# Lab notes: nanobody mutants against a RelE/ParE family toxin

Target, type II toxin-antitoxin system RelE/ParE family toxin from Flavobacteriales: MEYFIEISEEAKANIEEALNYYSVISTSLKDRFEAELSKSIDLLSKNPLQHQIRYRKIRIAFTSVFPYGIHYIVENEYVYIFNILHTKRFFK

Starting nanobody, numbered sequentially along the chain: QVQLVESGGGSVQAGGSLRLSCAASGNTILIRLMGWFRQGPGKEREGVASISTTPGTTYYTDSVKGRFTISQDNAKNTIYLQMNSLKPEDTAMYFCAGASLSIRTGIDPSKYDYWGRGTQVTVSS

Folding the sequences together gives this model.
Amino acid sequence: MEYFIEISEEAKANIEEALNYYSVISTSLKDRFEAELSKSIDLLSKNPLQHQIRYRKIRIAFTSVFPYGIHYIVENEYVYIFNILHTKRFFK
Amino acid sequence: QVQLVESGGGSVQAGGSLRLSCAASGNTILIRLMGWFRQGPGKEREGVASISTTPGTTYYTDSVKGRFTISQDNAKNTIYLQMNSLKPEDTAMYFCAGASLSIRTGIDPSKYDYWGRGTQVTVSS
Repeated sequence: MEYFIEISEEAKANIEEALNYYSVISTSLKDRFEAELSKSIDLLSKNPLQHQIRYRKIRIAFTSVFPYGIHYIVENEYVYIFNILHTKRFFK
Repeated sequence: QVQLVESGGGSVQAGGSLRLSCAASGNTILIRLMGWFRQGPGKEREGVASISTTPGTTYYTDSVKGRFTISQDNAKNTIYLQMNSLKPEDTAMYFCAGASLSIRTGIDPSKYDYWGRGTQVTVSS
């Protein structure tokens, strides 16, 4: 079963902030971050329940190369991504 | 930001074929759904077809089923609309659109955040 992905307005802002941060360092680093994050989100559409519930219904999927966590819940056929945060900013 | 650029429009006789392309650039990770919309002379904008970035689910409005095919490239930042068996009523400005919400039936324009400039398709008798 594959899930539909919804990205919240706050998570969009998180993504834009991160992309801007890496783009200042280099275009290739921004492109790599974007590709790795996109791959992580695609994996959530296929197996979102593999990650342990951390608090209430919230789960966190960590990106492998970059220090980010994808904060999401699963409802029915949807994965709702609420935040994408640097690992030092979890649960602020 | 996200930018969407359509191409492939033009004029063709009824029964002919055209293939539209839409290339997304910028922060394309924000796009979880892409769609084609069209607006004919004196008509409201209507959804034609949609495709989710993942899992790649397609939807078509009834008037184009079996004639039009939406698809995406491996990088999922370009979508195509293969239009076969074209009819004069398919004449319209065709717009590419993108959204951060992935849904099964993506023909509601209010669900889309990003829009292209459009490409004209004209089908003559």

Structures and binding outcomes here are all computed, not measured, so every effect on binding is a prediction.

## 1. Mutant S102G

The change S102G strips the side chain from a CDR3 residue of the starting design. It is predicted to boost binding, and becomes the baseline. Ser102 packs against the target's Phe4 and Ile5 and pairs backbone to backbone with Ile5; Gly102 keeps only the backbone pairing. Elsewhere, the binder's Arg32 now packs on Ile5 and Ser52 on Phe4, while Thr54 loses its hydrogen bond to Asp42. The serine side chain was probably contributing little, since the strand pairing survives without it.

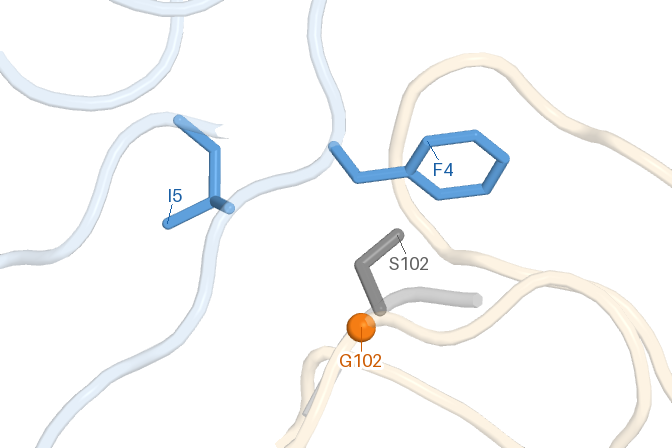
Close-up of S102G, with the old side chain in gray, the new one in orange and the target's Phe4 and Ile5 in blue. Throughout, dashed lines are the polar contacts of just the one model drawn; the discussion ignores those that don't recur across predictions.

## 2. Mutant R32K, K111E

Two changes come together: R32K in CDR1, which keeps a positive charge, and K111E in CDR3, which reverses one. The pair sharply diminishes predicted binding, so the baseline stays. Before the changes, Arg32 packs on the target's Ile5 and Ile7, and Lys111 has no steady contact. Afterwards the model settles on no reliable arrangement, so there are no new contacts to interpret. Either change, or both, could be responsible.

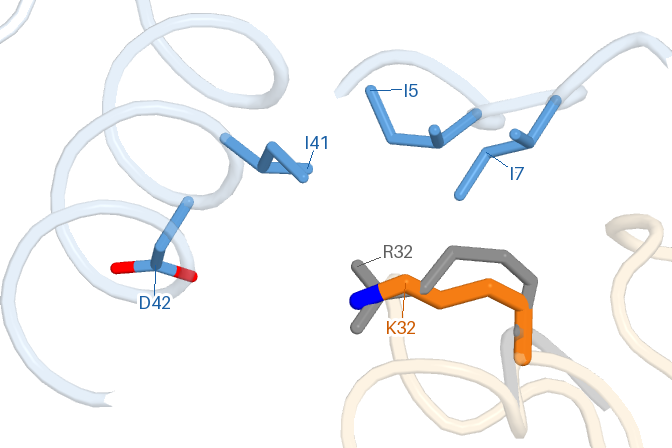
Close-up of R32K, drawn with the target's Ile5, Ile7, Ile41 and Asp42.

## 3. Mutant L101N

The change L101N puts a polar amide in place of a greasy side chain in CDR3. This mutant underperforms the baseline in silico and is set aside. Both Leu101 and Asn101 pack on the target's Glu6, so the direct contact looks unchanged. The losses are in CDR2, where Ser52, Pro55 and Thr57 all stop packing on Phe4. Losing that contact with an aromatic residue may explain the lower rank.

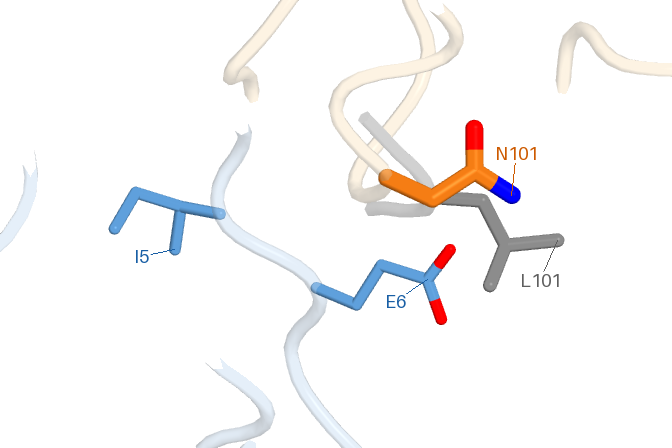
Close-up of L101N beside the target's Ile5 and Glu6.

## 4. Mutant L101N, G102T

Here L101N returns, joined by G102T, which gives the neighbouring CDR3 glycine a small side chain with a hydroxyl. Predicted affinity is higher than the baseline's, and the double mutant is carried forward. Asn101 still packs on the target's Glu6, and its side chain now hydrogen-bonds to the backbone of Ile7. Thr102 keeps the backbone pairing with Ile5 and adds a side-chain hydrogen bond to the backbone of that same residue. Arg32 and Ile29 also shift their packing among the target's isoleucines.

Two polar side chains bonding to a strand's backbone plausibly account for the gain. L101N alone did worse, so the benefit depends on G102T being present, though G102T by itself is untested.

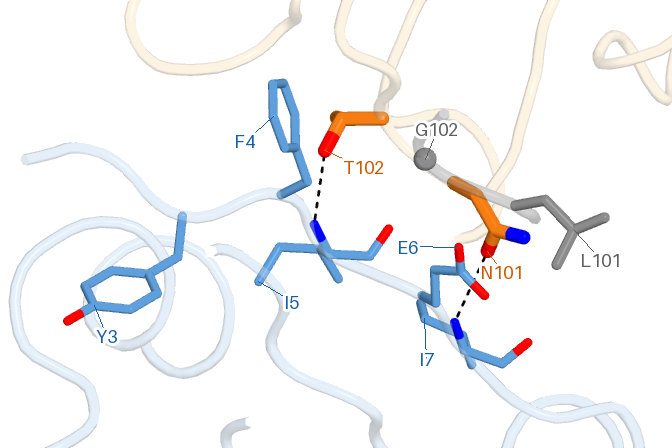
Close-up of L101N and G102T with the target's Tyr3, Phe4, Ile5, Glu6 and Ile7.

## 5. Mutant I29V

The change I29V trims one carbon from a hydrophobic CDR1 residue facing the target's helices. In silico it outperforms the baseline, and replaces it. Val29 retains everything Ile29 had: a hydrogen bond from its backbone to Glu34, and packing on Glu34, Leu37 and Ser38. The one listed gain is nearby, where Arg32 forms a hydrogen bond to the target's Ser38. The slimmer side chain may leave the arginine freer to make it.

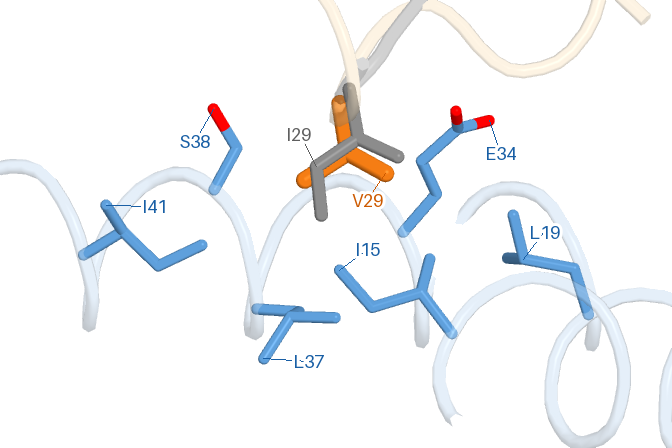
Close-up of I29V among the target's Ile15, Leu19, Glu34, Leu37, Ser38 and Ile41.

## 6. Mutant R32K

R32K is now tried alone, swapping one positively charged CDR1 side chain for another. Predicted affinity decreases, and the baseline is kept. Arg32 packs on the target's Ile7 and Ile41, hydrogen-bonds to both the backbone and side chain of Ser38, and forms a salt bridge with Asp42. Lys32 reproduces all of this except the packing on Ile7. With the charge pairing intact, the lysine's smaller head group is a likely reason for the lost contact and the lower rank.

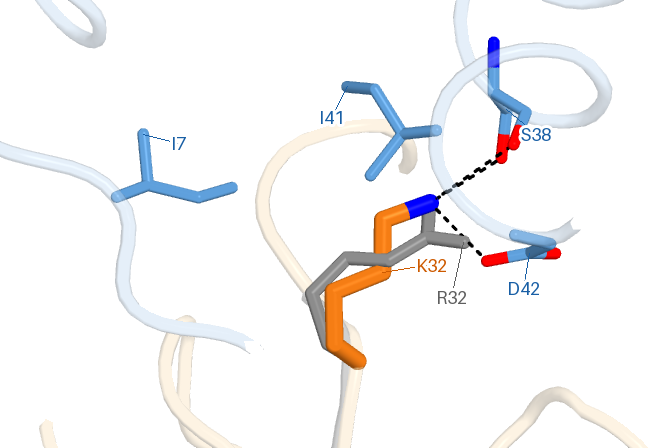
Close-up of R32K with the target's Ile7, Ser38, Ile41 and Asp42.

## 7. Mutant G26Y

The change G26Y places a large aromatic ring at the start of CDR1, on the edge of the interface. It is predicted to diminish binding severely, and is not kept. Gly26 only grazes the target's Lys30 and Glu34, and Tyr26 only grazes Glu34. Asn27 even gains a hydrogen bond from its backbone to Glu34. The contacts therefore do not explain so large a drop; the ring's bulk is one possible cause.

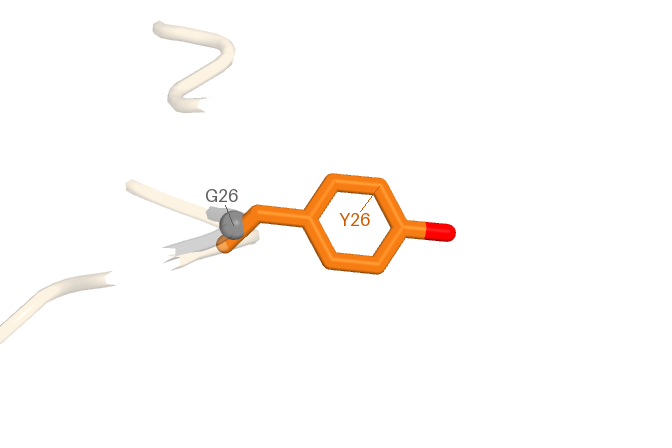
Close-up of G26Y, where no target residue is near enough to be drawn.

## 8. Mutant T54I, D113S

This mutant combines T54I in CDR2, polar to hydrophobic, with D113S in CDR3, charged to neutral. The pair lowers predicted affinity, and the baseline stands. Thr54 hydrogen-bonds to the target's Asp42 and packs on it; Ile54 only packs. Asp113 holds a salt bridge with Lys12, which Ser113 merely brushes. Each change removes a polar or charged interaction, a reasonable explanation for the decline, but their shares cannot be separated.

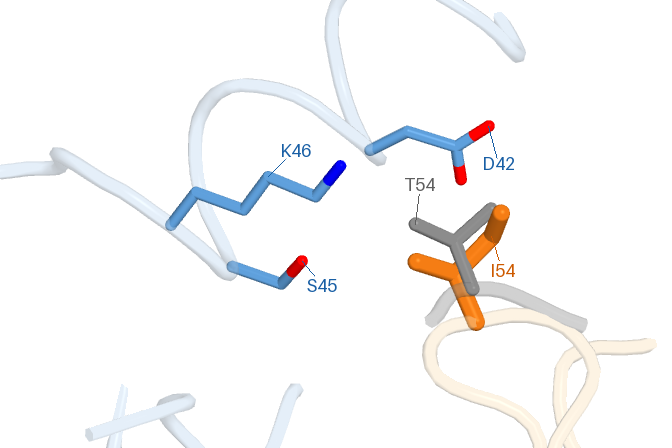
Close-up of T54I with the target's Asp42, Ser45 and Lys46.

## 9. Mutant G26I, L30G

Two CDR1 changes run in opposite directions: G26I adds a hydrophobic side chain, and L30G removes one. Predicted binding falls steeply, and neither is carried forward. In the baseline, Leu30 packs on the target's Lys12, Ile15 and Glu16, while Gly26 makes only marginal contact. The mutant yields no dependable model. Glycine cannot replace leucine's hydrophobic surface, which may be part of the problem, but G26I is not ruled out.

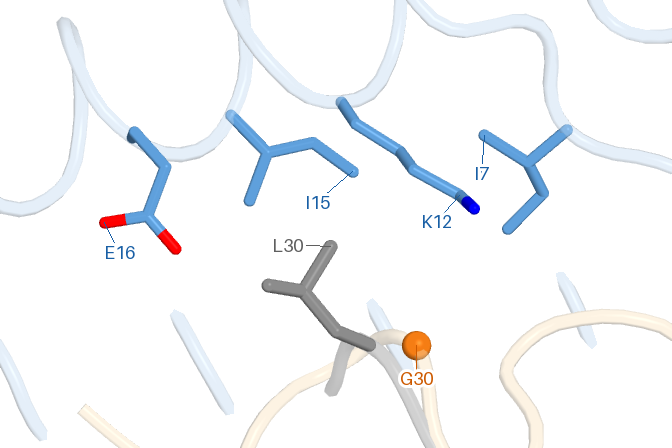
Close-up of L30G with the target's Ile7, Lys12, Ile15 and Glu16.

## 10. Mutant V29L, T54I, T102S

Three loops change at once: V29L in CDR1, T54I in CDR2 and T102S in CDR3. The combination is far below the baseline in predicted affinity and is dropped. At stake are Val29's packing on the target's Glu34, Leu37 and Ser38, Thr54's hydrogen bond to Asp42, and Thr102's bonds to Ile5. With no trustworthy placement for the mutant, it is impossible to say which of these fails first, or which change is to blame.

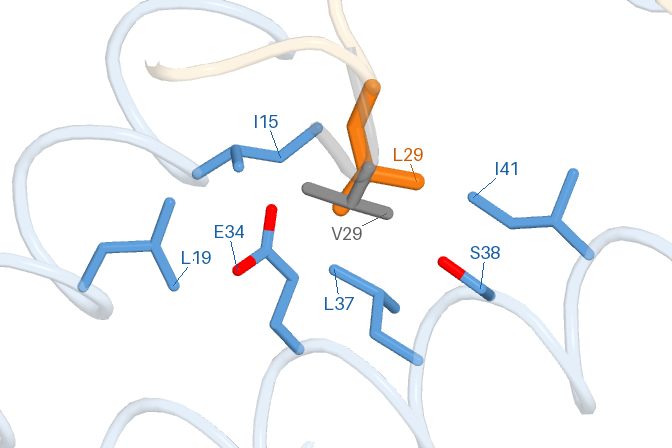
Close-up of V29L among the target's Ile15, Leu19, Glu34, Leu37, Ser38 and Ile41.

## 11. Mutant I31V, T54S, I103V

Three small trims are made together: I31V in CDR1, T54S in CDR2 and I103V in CDR3. The mutant is predicted to boost binding, and becomes the new baseline. Yet the contacts give no reason. Residue 31 has no steady contact before or after, and residue 103 just grazes the target's Phe4 either way. Ser54 still packs on Asp42 but loses the hydrogen bond Thr54 made. The credit belongs to the set, not to any one member.

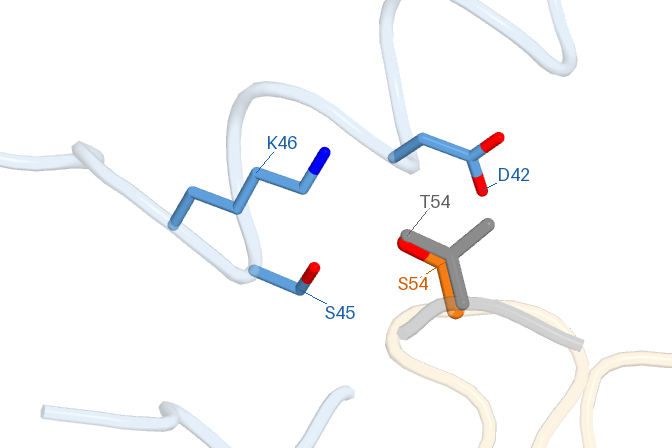
Close-up of T54S with the target's Asp42, Ser45 and Lys46.

## 12. Mutant T28I

The change T28I swaps a polar CDR1 side chain for a hydrophobic one. Predicted affinity is essentially unchanged, so the baseline is retained. Thr28 reaches the target's Glu34 through a backbone hydrogen bond, which Ile28 preserves while adding packing on the same residue. A greasy side chain against a charged one probably offers little, which would fit the flat result.

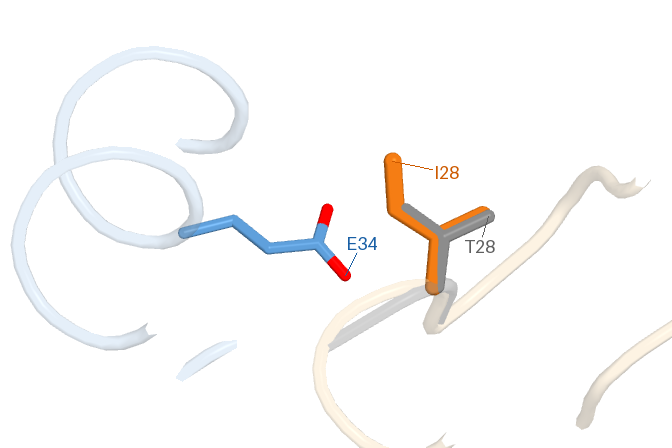
Close-up of T28I with the target's Glu34.

## 13. Mutant G26L, V29M, R104Y

G26L and V29M enlarge two CDR1 side chains, while R104Y replaces a positive charge in CDR3 with an aromatic ring. Together they greatly reduce predicted binding, and the baseline remains. Arg104 had packed on the target's Phe4 and formed a salt bridge with Glu77; tyrosine cannot supply that charge. This is a plausible contributor, but the mutant has no reliable modelled pose, and the three effects are entangled.

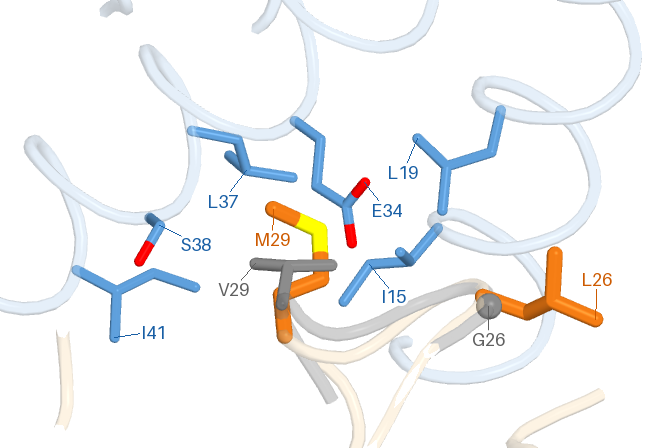
Close-up of G26L and V29M with the target's Ile15, Leu19, Glu34, Leu37, Ser38 and Ile41.

## 14. Mutant G26Y, V29T, S52T

G26Y reappears, alongside V29T in CDR1 and S52T in CDR2. The trio underperforms the baseline in silico by a wide margin and is rejected. Thr29 only skims the target's Glu34 and Ser38, where Val29 had packed firmly and made a backbone hydrogen bond. Also gone are Arg32's hydrogen bond to Ser38, Ser54's packing on Asp42 and Thr57's hydrogen bond to Glu2. G26Y was already harmful alone in an earlier baseline, so V29T and S52T cannot be judged separately.

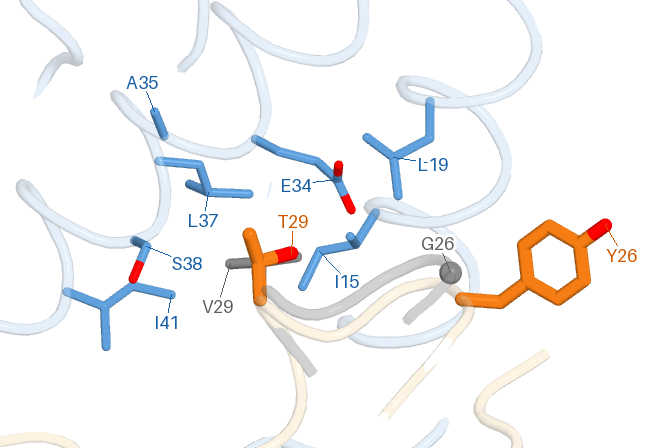
Close-up of G26Y and V29T with the target's Ile15, Leu19, Glu34, Ala35, Leu37, Ser38 and Ile41.

## 15. Mutant G26Q

The change G26Q gives the same CDR1 edge position a flexible polar side chain. It makes no real difference to predicted affinity, and the baseline is unchanged. Gly26's faint touches on the target's Lys30 and Glu34 disappear, and Gln26 makes no steady contact instead. Losing so little is consistent with a level result.

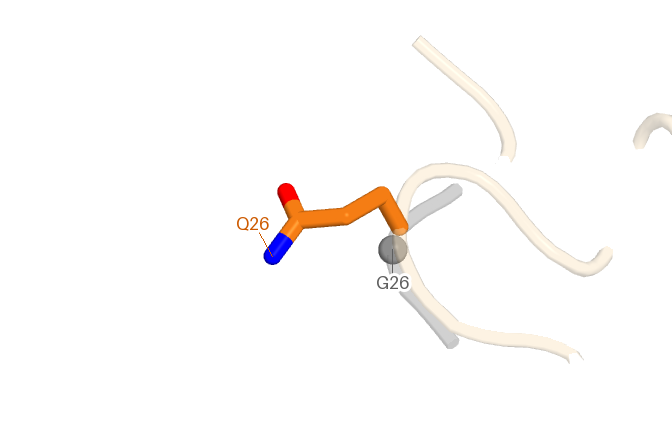
Close-up of G26Q, where no target residue is near enough to be drawn.

## 16. Mutant R32K

R32K is tested again, now on the current baseline. This time predicted affinity holds about level, and the baseline is kept. Lys32 retains the hydrogen bond to the target's Ser38 side chain, the packing on Ile41 and the salt bridge with Asp42, losing only the bond to Ser38's backbone. Ser54 gains a hydrogen bond to the backbone of Asp42, while Leu30 stops packing on Glu16. Here Arg32 was no longer packing on Ile7, so lysine had less to lose than before.

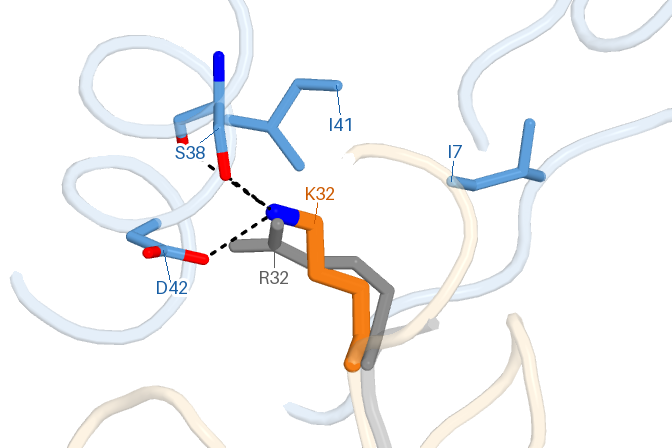
Close-up of R32K with the target's Ile7, Ser38, Ile41 and Asp42.

## The best design and what the target wants

The best design is the baseline set by mutant 11, predicted to bind far better than the start. It carries I29V, I31V, T54S, L101N, S102T and I103V: QVQLVESGGGSVQAGGSLRLSCAASGNTVLVRLMGWFRQGPGKEREGVASISTSPGTTYYTDSVKGRFTISQDNAKNTIYLQMNSLKPEDTAMYFCAGASNTVRTGIDPSKYDYWGRGTQVTVSS

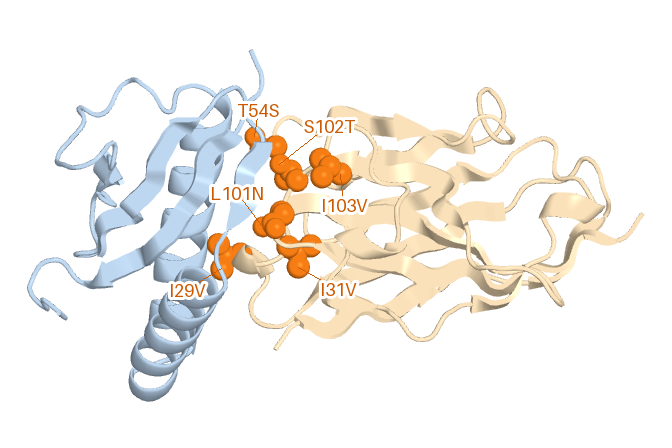
The whole final complex, with the target in pale blue, the binder in pale orange and the side chains that differ from the start as orange spheres.

The predictions favor a CDR1 that lays modest hydrophobic side chains on the target's helices. Valine suits position 29; leucine, methionine and threonine appeared there only in failing combinations. Leucine at 30 covers Lys12, Ile15 and Glu16, and its loss was tested only alongside another change. Position 32 needs a positive charge for Asp42, with arginine equal to or better than lysine. At the edge, position 26 tolerates glycine or glutamine, but tyrosine is best avoided.

In CDR3, the backbone pairing with Ile5 recurs in every mutant at 102 with a readable model. Asparagine at 101 is favored with threonine at 102, not with glycine there. Arg104 and Asp113 offer charges that match Glu77 and Lys12, and are worth keeping, although their replacements were never tested alone. In CDR2, small serine at 54 is acceptable beside Asp42, whereas isoleucine featured only in losing combinations.